Recognition of a bacterial ATP-binding protein by an antibody Fv

The antibody covered a strand-rich surface on an ATP-binding protein from Pseudomonadota, together with the neighbouring loops and the C-terminal tail. Aliphatic side chains lay there alongside histidines and charged groups. All structures and outcomes described here were computed, and none was tested experimentally.

Target sequence: MNIQIADITLHIDESLDAENRARIETAIRAVDGVVSVHAQTDRPHLMIVGYNPEKTSSAAILEAATAQGIHAELIGL

Starting Fv: VH: QVQLKESGPGLVAPSQSLSITCTVSGLSLTEHGMNWVRQPPGKGLEWLGMILKYGATYYNSTLKSRLSISKDNSKSQIFLKMNSLQTIDDARYYCVRKEKERGVFAYWGQGTLVTVSA VL: QAVVTQESALTTSPGETVTLTCRSSTGAVTDGHYANWVQEKPDHLFTGLIGATSNRGPGVPARFSGSLIGDKAALTITGAQTEDEAIYFCALWYDVEWVFGGGTKLTVL

Predicted complex (target, then binder):
């Protein structure tokens, strides 16, 4: 397997409840090339997204999140 | 094109507060976050914190209780406040912007020297 | 807070390949640490070289490359030039904060 998986951290400004968090995660996972979405219960404003950079980009992932009507931006990068 | 300029007090008495302003031109603070970094004389770099484009802040955990970062988008200014200064806080203070796509610390101000009088 | 460790000093010669390393006190450096490299020249002239382990900044010469080698982040200068004499800092991302290393003084003789 020669695929290099990139990680990006997404900061979400809103305090999401479980229903809205699940909706945002589903939207991100639907992006072709996303392989994982991870959120820690003790860091509710952060999501860590693993993706195949040959299929998608950090910009596409950010757009998938913000299209759900939330304010988000990439950090760590 | 992008220019960052720090302006600070120069000399601060011990136990007083530091306020530094970063004035930004060539970019919009509604589209870009900003970092604060310091360098004590003759020493290495220390990241202090950052403010994201929507206003969320992250701080160096060893300094968090003494730091506050804020901004005024309409004036293109970012502010650093640090409380309870001591001589260990002597440093040149920089505002720094990361380049979005590559994630490099690409744009540095000239820095402003702050000395805490003993 | 994590401690980021770099060689204090390295010496190389023009045309040689030199590798600077960046070690994390928490274990192996991974892509999730987004290793950055920053060059400092006199008088306080800072240049961002590398972000996210291996992404070369705009206008940064191709002789600079970033990678992970073993458990460390690495900056490799392939064909060092006299103008590369500088102090090089790495920075690692730890979930919510950046931590800089102490810097490596590179001498090119």
């Amino acid at each position: 397997m020669n695929i290099q998986i990139a990680d990006i951290t997404l900061h979400i400004d809103e305090s999401l409840d479980a229903e809205n968090r699940a909706r945002i995660e589903t939207a991100i996972r639907a992006v072709d090339g996303v392989v994982s979405v991870h959120a820690q219960t003790d860091r509710p404003h952060l999501m860590i997204v693993g993706y195949n950079p040959e299929k998608t980009s950090s910009a596409a992932i950010l757009e998938a999140a913000t299209a759900q009507g939330i304010h988000a931006e990439l950090i760590g990068l | 094109q992008v220019q960052l300029k720090e302006s600070g007090p120069g000399l601060v008495a011990p136990s007083q507060s530091l306020s530094i302003t970063c004035t930004v031109s060539g970019l919009s603070l509604t589209e870009h976050g900003m970092n604060w970094v310091r360098q004590p004389p003759g020493k290495g770099l220390e990241w202090l914190g950052m403010i994201l484009k929507y206003g969320a802040t992250y701080y160096n955990s060893t300094l968090k209780s003494r730091l506050s970062i804020s901004k005024d988008n309409s004036k293109s200014q970012i502010f650093l406040k640090m409380n309870s200064l001591q001589t260990i806080d002597d440093a040149r203070y920089y505002c720094v912007r990361k380049e979005k796509e590559r994630g490099v610390f690409a744009y540095w101000g000239q820095g402003t020297l702050v000395t805490v009088s003993a | 807070q994590a401690v980021v460790t770099q060689e204090s000093a390295l010496t190389t010669s023009p045309g040689e390949t030199v590798t600077l390393t960046c070690r994390s006190s928490t274990g192996a450096v991974t892509d999730g640490h987004y290793a950055n490299w920053v060059q400092e020249k006199p008088d306080h002239l800072f240049t961002g070289l590398i972000g996210a382990t291996s992404n070369r900044g705009p206008g940064v010469p191709a002789r600079f490359s970033g990678s992970l080698i073993g458990d460390k982040a690495a900056l490799t200068i392939t064909g060092a030039q006299t103008e590369d004499e500088a102090i090089y800092f790495c920075a690692l991302w730890y979930d919510v904060e950046w931590v800089f290393g102490g810097g490596t003084k590179l001498t090119v003789l």

Residues are numbered sequentially along each chain. HC and LC mark the antibody's heavy and light chains, and residues without either label belong to the target. Each mutant was built on the current lead, initially the starting Fv, and compared with it.

HC K98L replaced a CDR-H3 lysine that lightly touched G76 and L77 at the target's C-terminus. The mutant ranked far worse and was dropped. No reliable complex emerged, so its contacts were unknown. The lysine may have supplied a charge or hydrogen-bond donor suited to the chain end, which leucine could not offer.

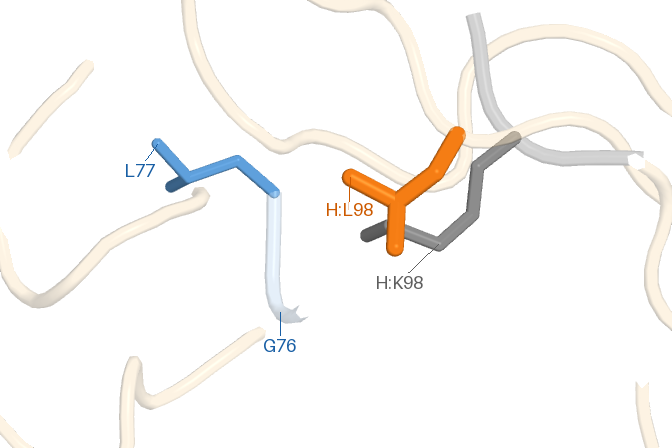
HC K98L beside target G76 and L77, with the old side chain in gray, the new one in orange and target residues in blue. Throughout, dashed lines are the polar contacts of just the one model drawn; some don't hold up in repeat predictions, and the text doesn't count them.

The next mutant combined HC A56S with LC W93V/D95E. HC A56 in CDR-H2 had rested on H11; in CDR-L3, LC W93 had covered I75 and G76, and LC D95 had formed a salt bridge with R43. Predicted affinity rose sharply, and this became the current lead. The serine added hydrogen bonds to H11 and D13, the longer glutamate kept the salt bridge while reaching I48, and the valine only grazed I75 and G76. LC V96 moved from R43 to L46, and LC Y34 lost its hydrogen bonds to the I8 and T9 backbone. Better polar pairing and packing may have outweighed the losses, but no single mutation could be credited.

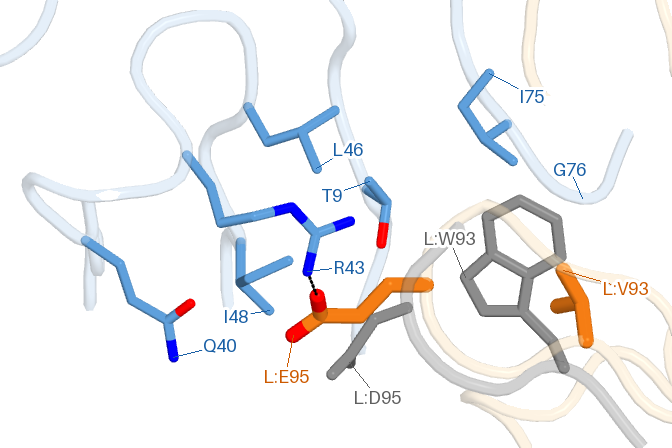
LC W93V/D95E near target R43, I48, I75 and G76.

HC K53R altered a CDR-H2 lysine that lay against E73 and made a backbone hydrogen bond with it. The mutant ranked higher and took over as the current lead. Arginine formed a salt bridge with E73 in place of those contacts, probably because its long, flat guanidinium group paired more readily with the carboxylate.

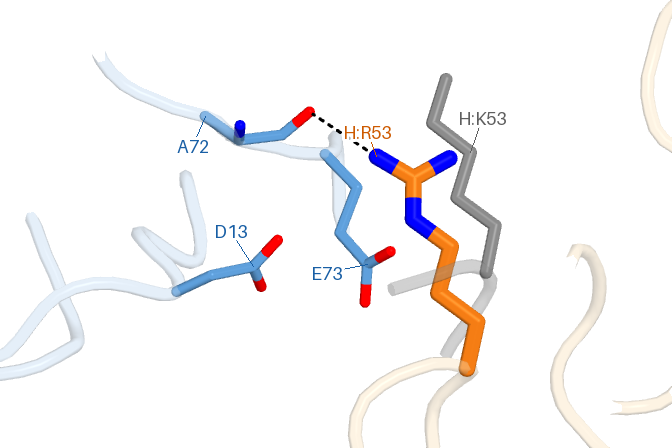
HC K53R with target D13, A72 and E73.

HC Y54A removed the adjacent aromatic ring, which by then lay against D13. This change was expected to enhance affinity and was carried forward. Alanine still touched D13, although HC Y58 lost its hydrogen bond to H11. The ring may have crowded this acidic spot, since HC R53 paired with D13 in the new lead.

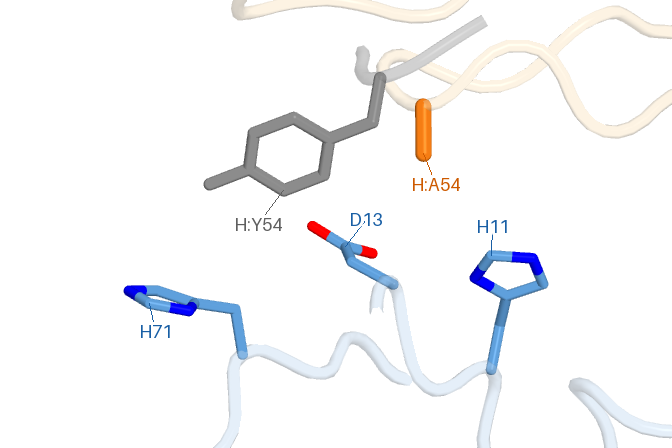
HC Y54A among target H11, D13 and H71.

LC Y34L changed a CDR-L1 tyrosine that packed against I8, G76 and L77 and hydrogen-bonded to S58. Predicted affinity was much lower, and the tyrosine stayed. Leucine retained only the G76 contact. Hydrophobicity alone was apparently no substitute for a broad ring with a hydroxyl at its tip.

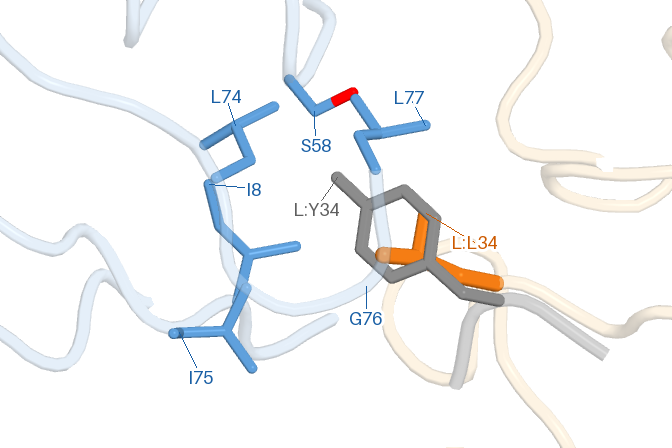
LC Y34L with target I8, S58, G76 and L77.

HC L52G deleted the CDR-H2 side chain that lay across H11 and I75. The mutant ranked far lower and was set aside. Glycine merely brushed E73, and the antibody shifted, losing the D13 contacts of HC R53 and HC A54 and the packing of HC M50 on I75. New hydrogen bonds from HC S56, HC Y58 and LC Y34 did not compensate, suggesting that the leucine held the loop in register.

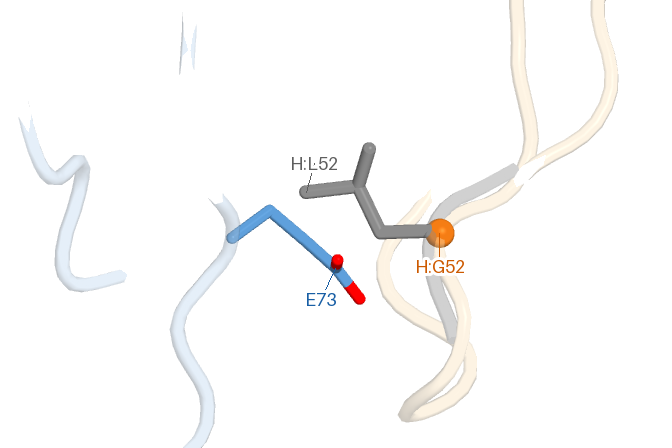
HC L52G near target E73, with the previous antibody superimposed on the new pose.

HC R53T was then combined with LC T30K/Y34R. These mutations replaced the arginine paired with D13, a CDR-L1 threonine resting on A6, and the tyrosine spanning I8, S58 and the tail. The combination ranked much worse and was discarded, and it gave no dependable binding geometry. Removing a salt bridge and placing positive charges against largely nonpolar surface could both have contributed.

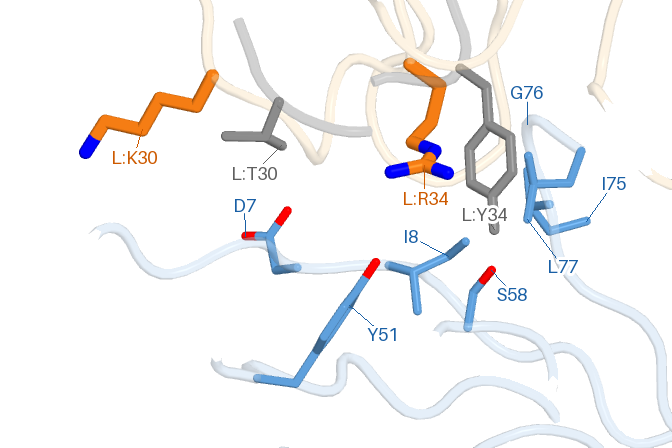
LC T30K/Y34R near target I8, S58, G76 and L77.

LC Y34G removed the side chain that contacted I8, S58, G76 and L77 altogether. Predicted affinity fell, and the current lead stood. Glycine hardly reached the tail, and HC K98 lost both its packing on L77 and the hydrogen bond it made to the G76 backbone in the lead. The ring may therefore have helped position the tail for the heavy chain. The contacts did not explain why glycine cost less than leucine.

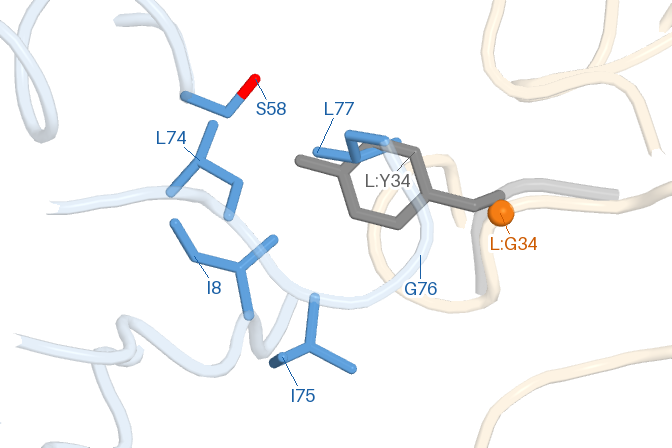
LC Y34G with target I8, S58, G76 and L77.

LC Y34G/E95D/V96T joined the same deletion to changes in the glutamate contacting R43 and I48 and the valine resting on L46. This mutant was expected to reduce affinity greatly and was not kept. Aspartate preserved the salt bridge and made a backbone hydrogen bond with T9 but no longer reached I48, while threonine touched L46 and its surroundings only lightly. HC L52 left I75, and the HC K98 hydrogen bond moved from G76 to L77. The penalty exceeded that of LC Y34G alone, hinting that the shorter acid, the more polar threonine or both weakened nonpolar packing.

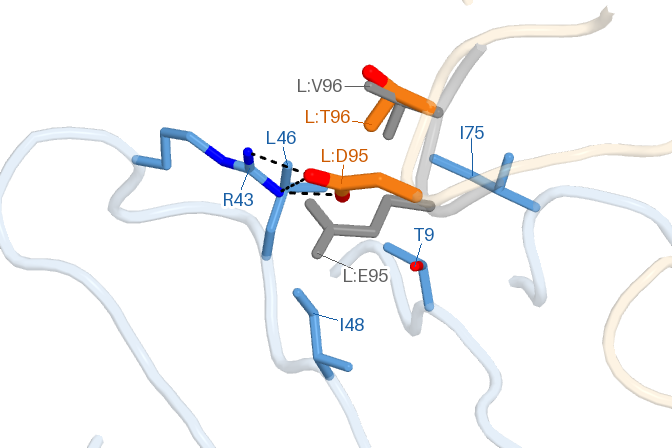
LC E95D/V96T near target T9, R43, L46 and I48.

HC R53E/S56L with LC W98I replaced the arginine paired with D13, the serine hydrogen-bonded to H11, and a CDR-L3 tryptophan lying on G76. Predicted affinity dropped steeply, leaving the lead unchanged. Glutamate sat close to the like-charged E73, leucine packed on H11 and H45 without a hydrogen bond, and isoleucine made no lasting target contact. HC L52 also lost I75 and HC K98 lost L77, despite some gains elsewhere. Charge repulsion was a plausible cause, though the three effects could not be separated.

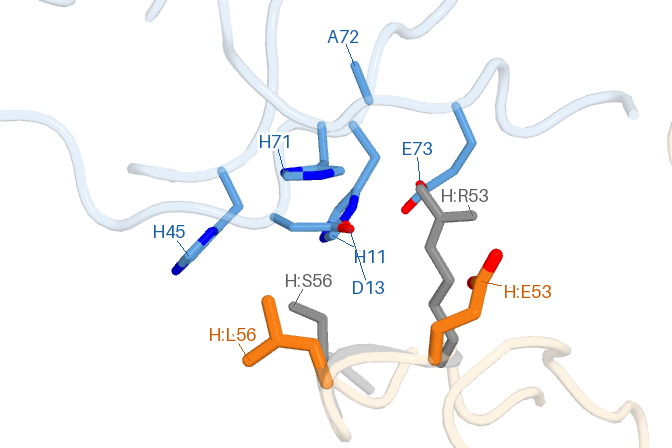
HC R53E/S56L near target H11, D13, H45 and E73.

HC S56D put a carboxylate in place of the hydroxyl bonded to H11. The mutant ranked about the same, and serine was retained. Aspartate both packed on the histidine and hydrogen-bonded to it, so either small polar side chain seemed adequate.

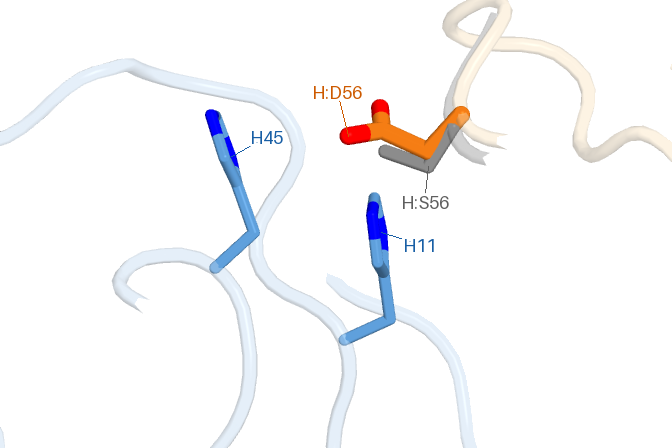
HC S56D beside target H11 and H45.

HC Y58R exchanged a CDR-H2 tyrosine that lay against H11 and L46. It ranked worse and was not adopted. Arginine made only glancing contact with those residues, although HC R53 gained a hydrogen bond to the A72 backbone. A flexible, charged chain probably covered this patch less well than a flat ring.

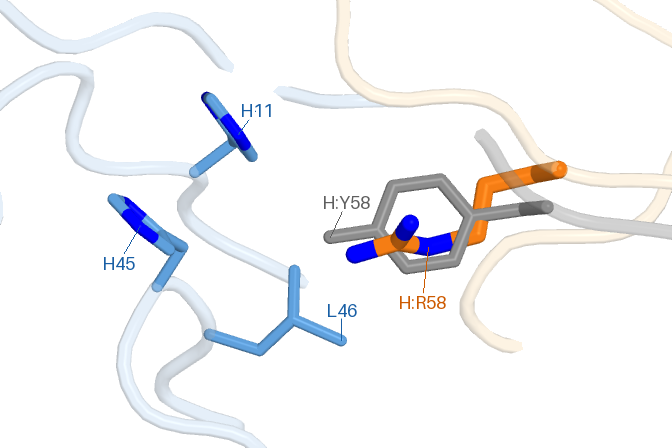
HC Y58R with target H11, H45 and L46.

HC L52N placed an amide of similar size where leucine packed on H11 and I75. Predicted affinity was far lower, and leucine remained. The complex could not be modelled with confidence. Together with the glycine mutant, this suggested a need for both bulk and nonpolar character.

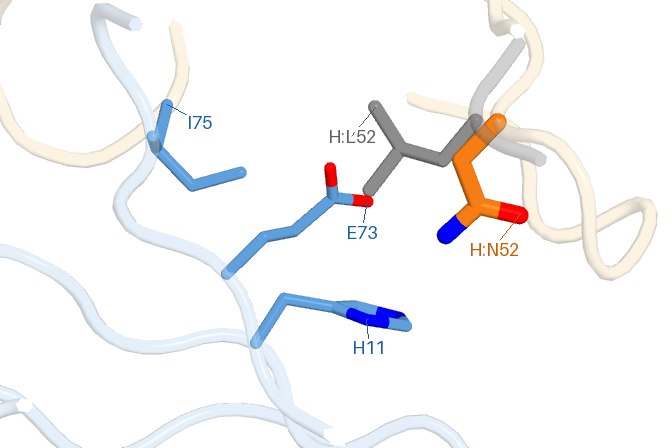
HC L52N superimposed on the earlier design's pose, near target H11, E73 and I75.

HC R102T shortened a CDR-H3 arginine that just brushed L77. Predicted affinity was essentially unchanged, so the lead was kept. Threonine made the same marginal contact, as would fit a position at the rim of the interface.

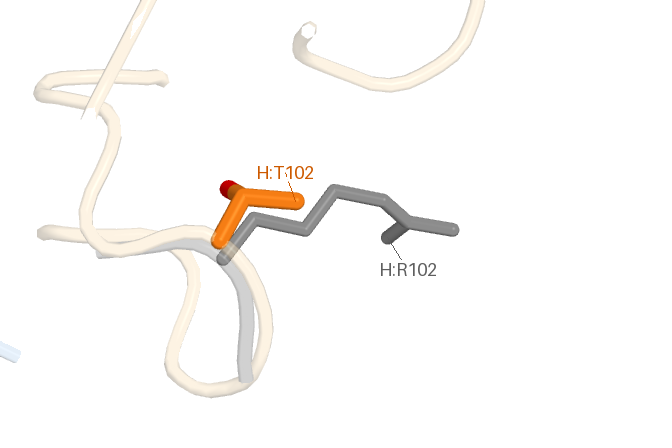
HC R102T, with no target residue close enough to be drawn.

HC R102E reversed the charge of that arginine near L77. This mutant ranked level with the current lead and did not replace it. Glutamate had no persistent target contact, while HC R53 gained a hydrogen bond to the A72 backbone. Charge at this position apparently mattered little.

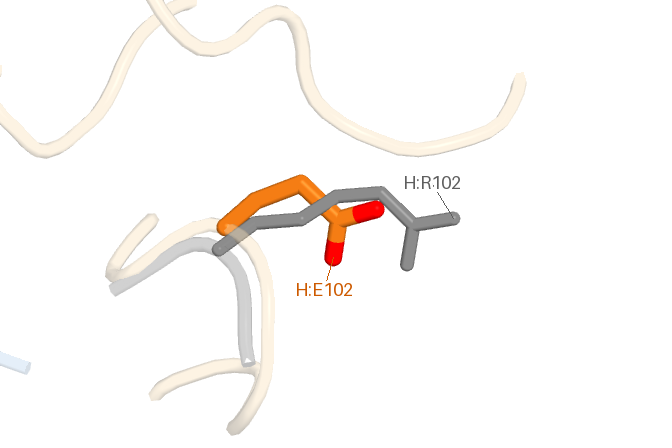
HC R102E, with no target residue near enough to be shown.

LC T30H/Y34Q/W98E changed the threonine on A6, the tyrosine spanning I8, S58 and the tail, and the tryptophan on G76. It ranked far lower and was rejected. Histidine still rested on A6, and glutamine touched G76 and hydrogen-bonded to the I75 backbone, but glutamate made no stable contact. LC D31 gained a hydrogen bond to Y51, while HC K98 lost L77. Losing both aromatic rings around the tail was a likely explanation, although the individual costs were unresolved.

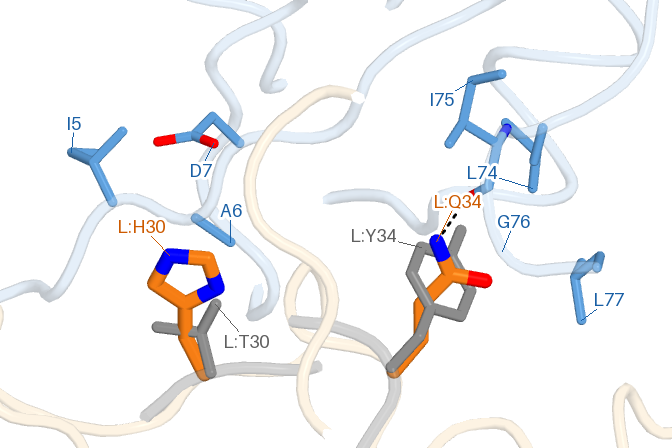
LC T30H/Y34Q near target A6, I75, G76 and L77.

The best design overall carried HC K53R/Y54A/A56S and LC W93V/D95E. It ranked far above the starting Fv, and its interface was predicted with confidence.

Final Fv: VH: QVQLKESGPGLVAPSQSLSITCTVSGLSLTEHGMNWVRQPPGKGLEWLGMILRAGSTYYNSTLKSRLSISKDNSKSQIFLKMNSLQTIDDARYYCVRKEKERGVFAYWGQGTLVTVSA VL: QAVVTQESALTTSPGETVTLTCRSSTGAVTDGHYANWVQEKPDHLFTGLIGATSNRGPGVPARFSGSLIGDKAALTITGAQTEDEAIYFCALVYEVEWVFGGGTKLTVL

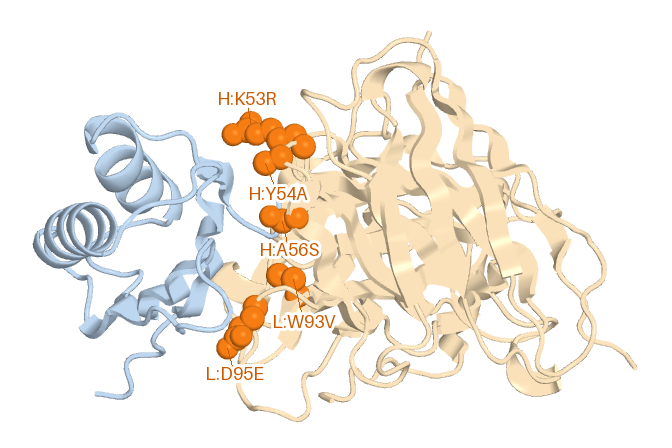
The whole final complex, with the target in pale blue, the antibody in pale orange and side chains differing from the start as orange spheres.

For this target, the predictions favored a binder that held the C-terminal tail with tyrosine at LC 34 and lysine at HC 98, and covered H11, I75 and L46 with leucine at HC 52 and tyrosine at HC 58. Beside D13 and E73 they favored arginine at HC 53 and a small residue at HC 54, with serine or aspartate at HC 56 to hydrogen-bond to H11. Glutamate at LC 95 against R43 and I48, valines at LC 93 and LC 96, and tryptophan at LC 98 belonged to the preferred design, but were varied only in combinations. HC 102 tolerated either charge. The changes to avoid were replacing the tyrosines at LC 34 or HC 58, making HC 52 tiny or polar, making HC 98 nonpolar and, probably, placing an acid next to E73.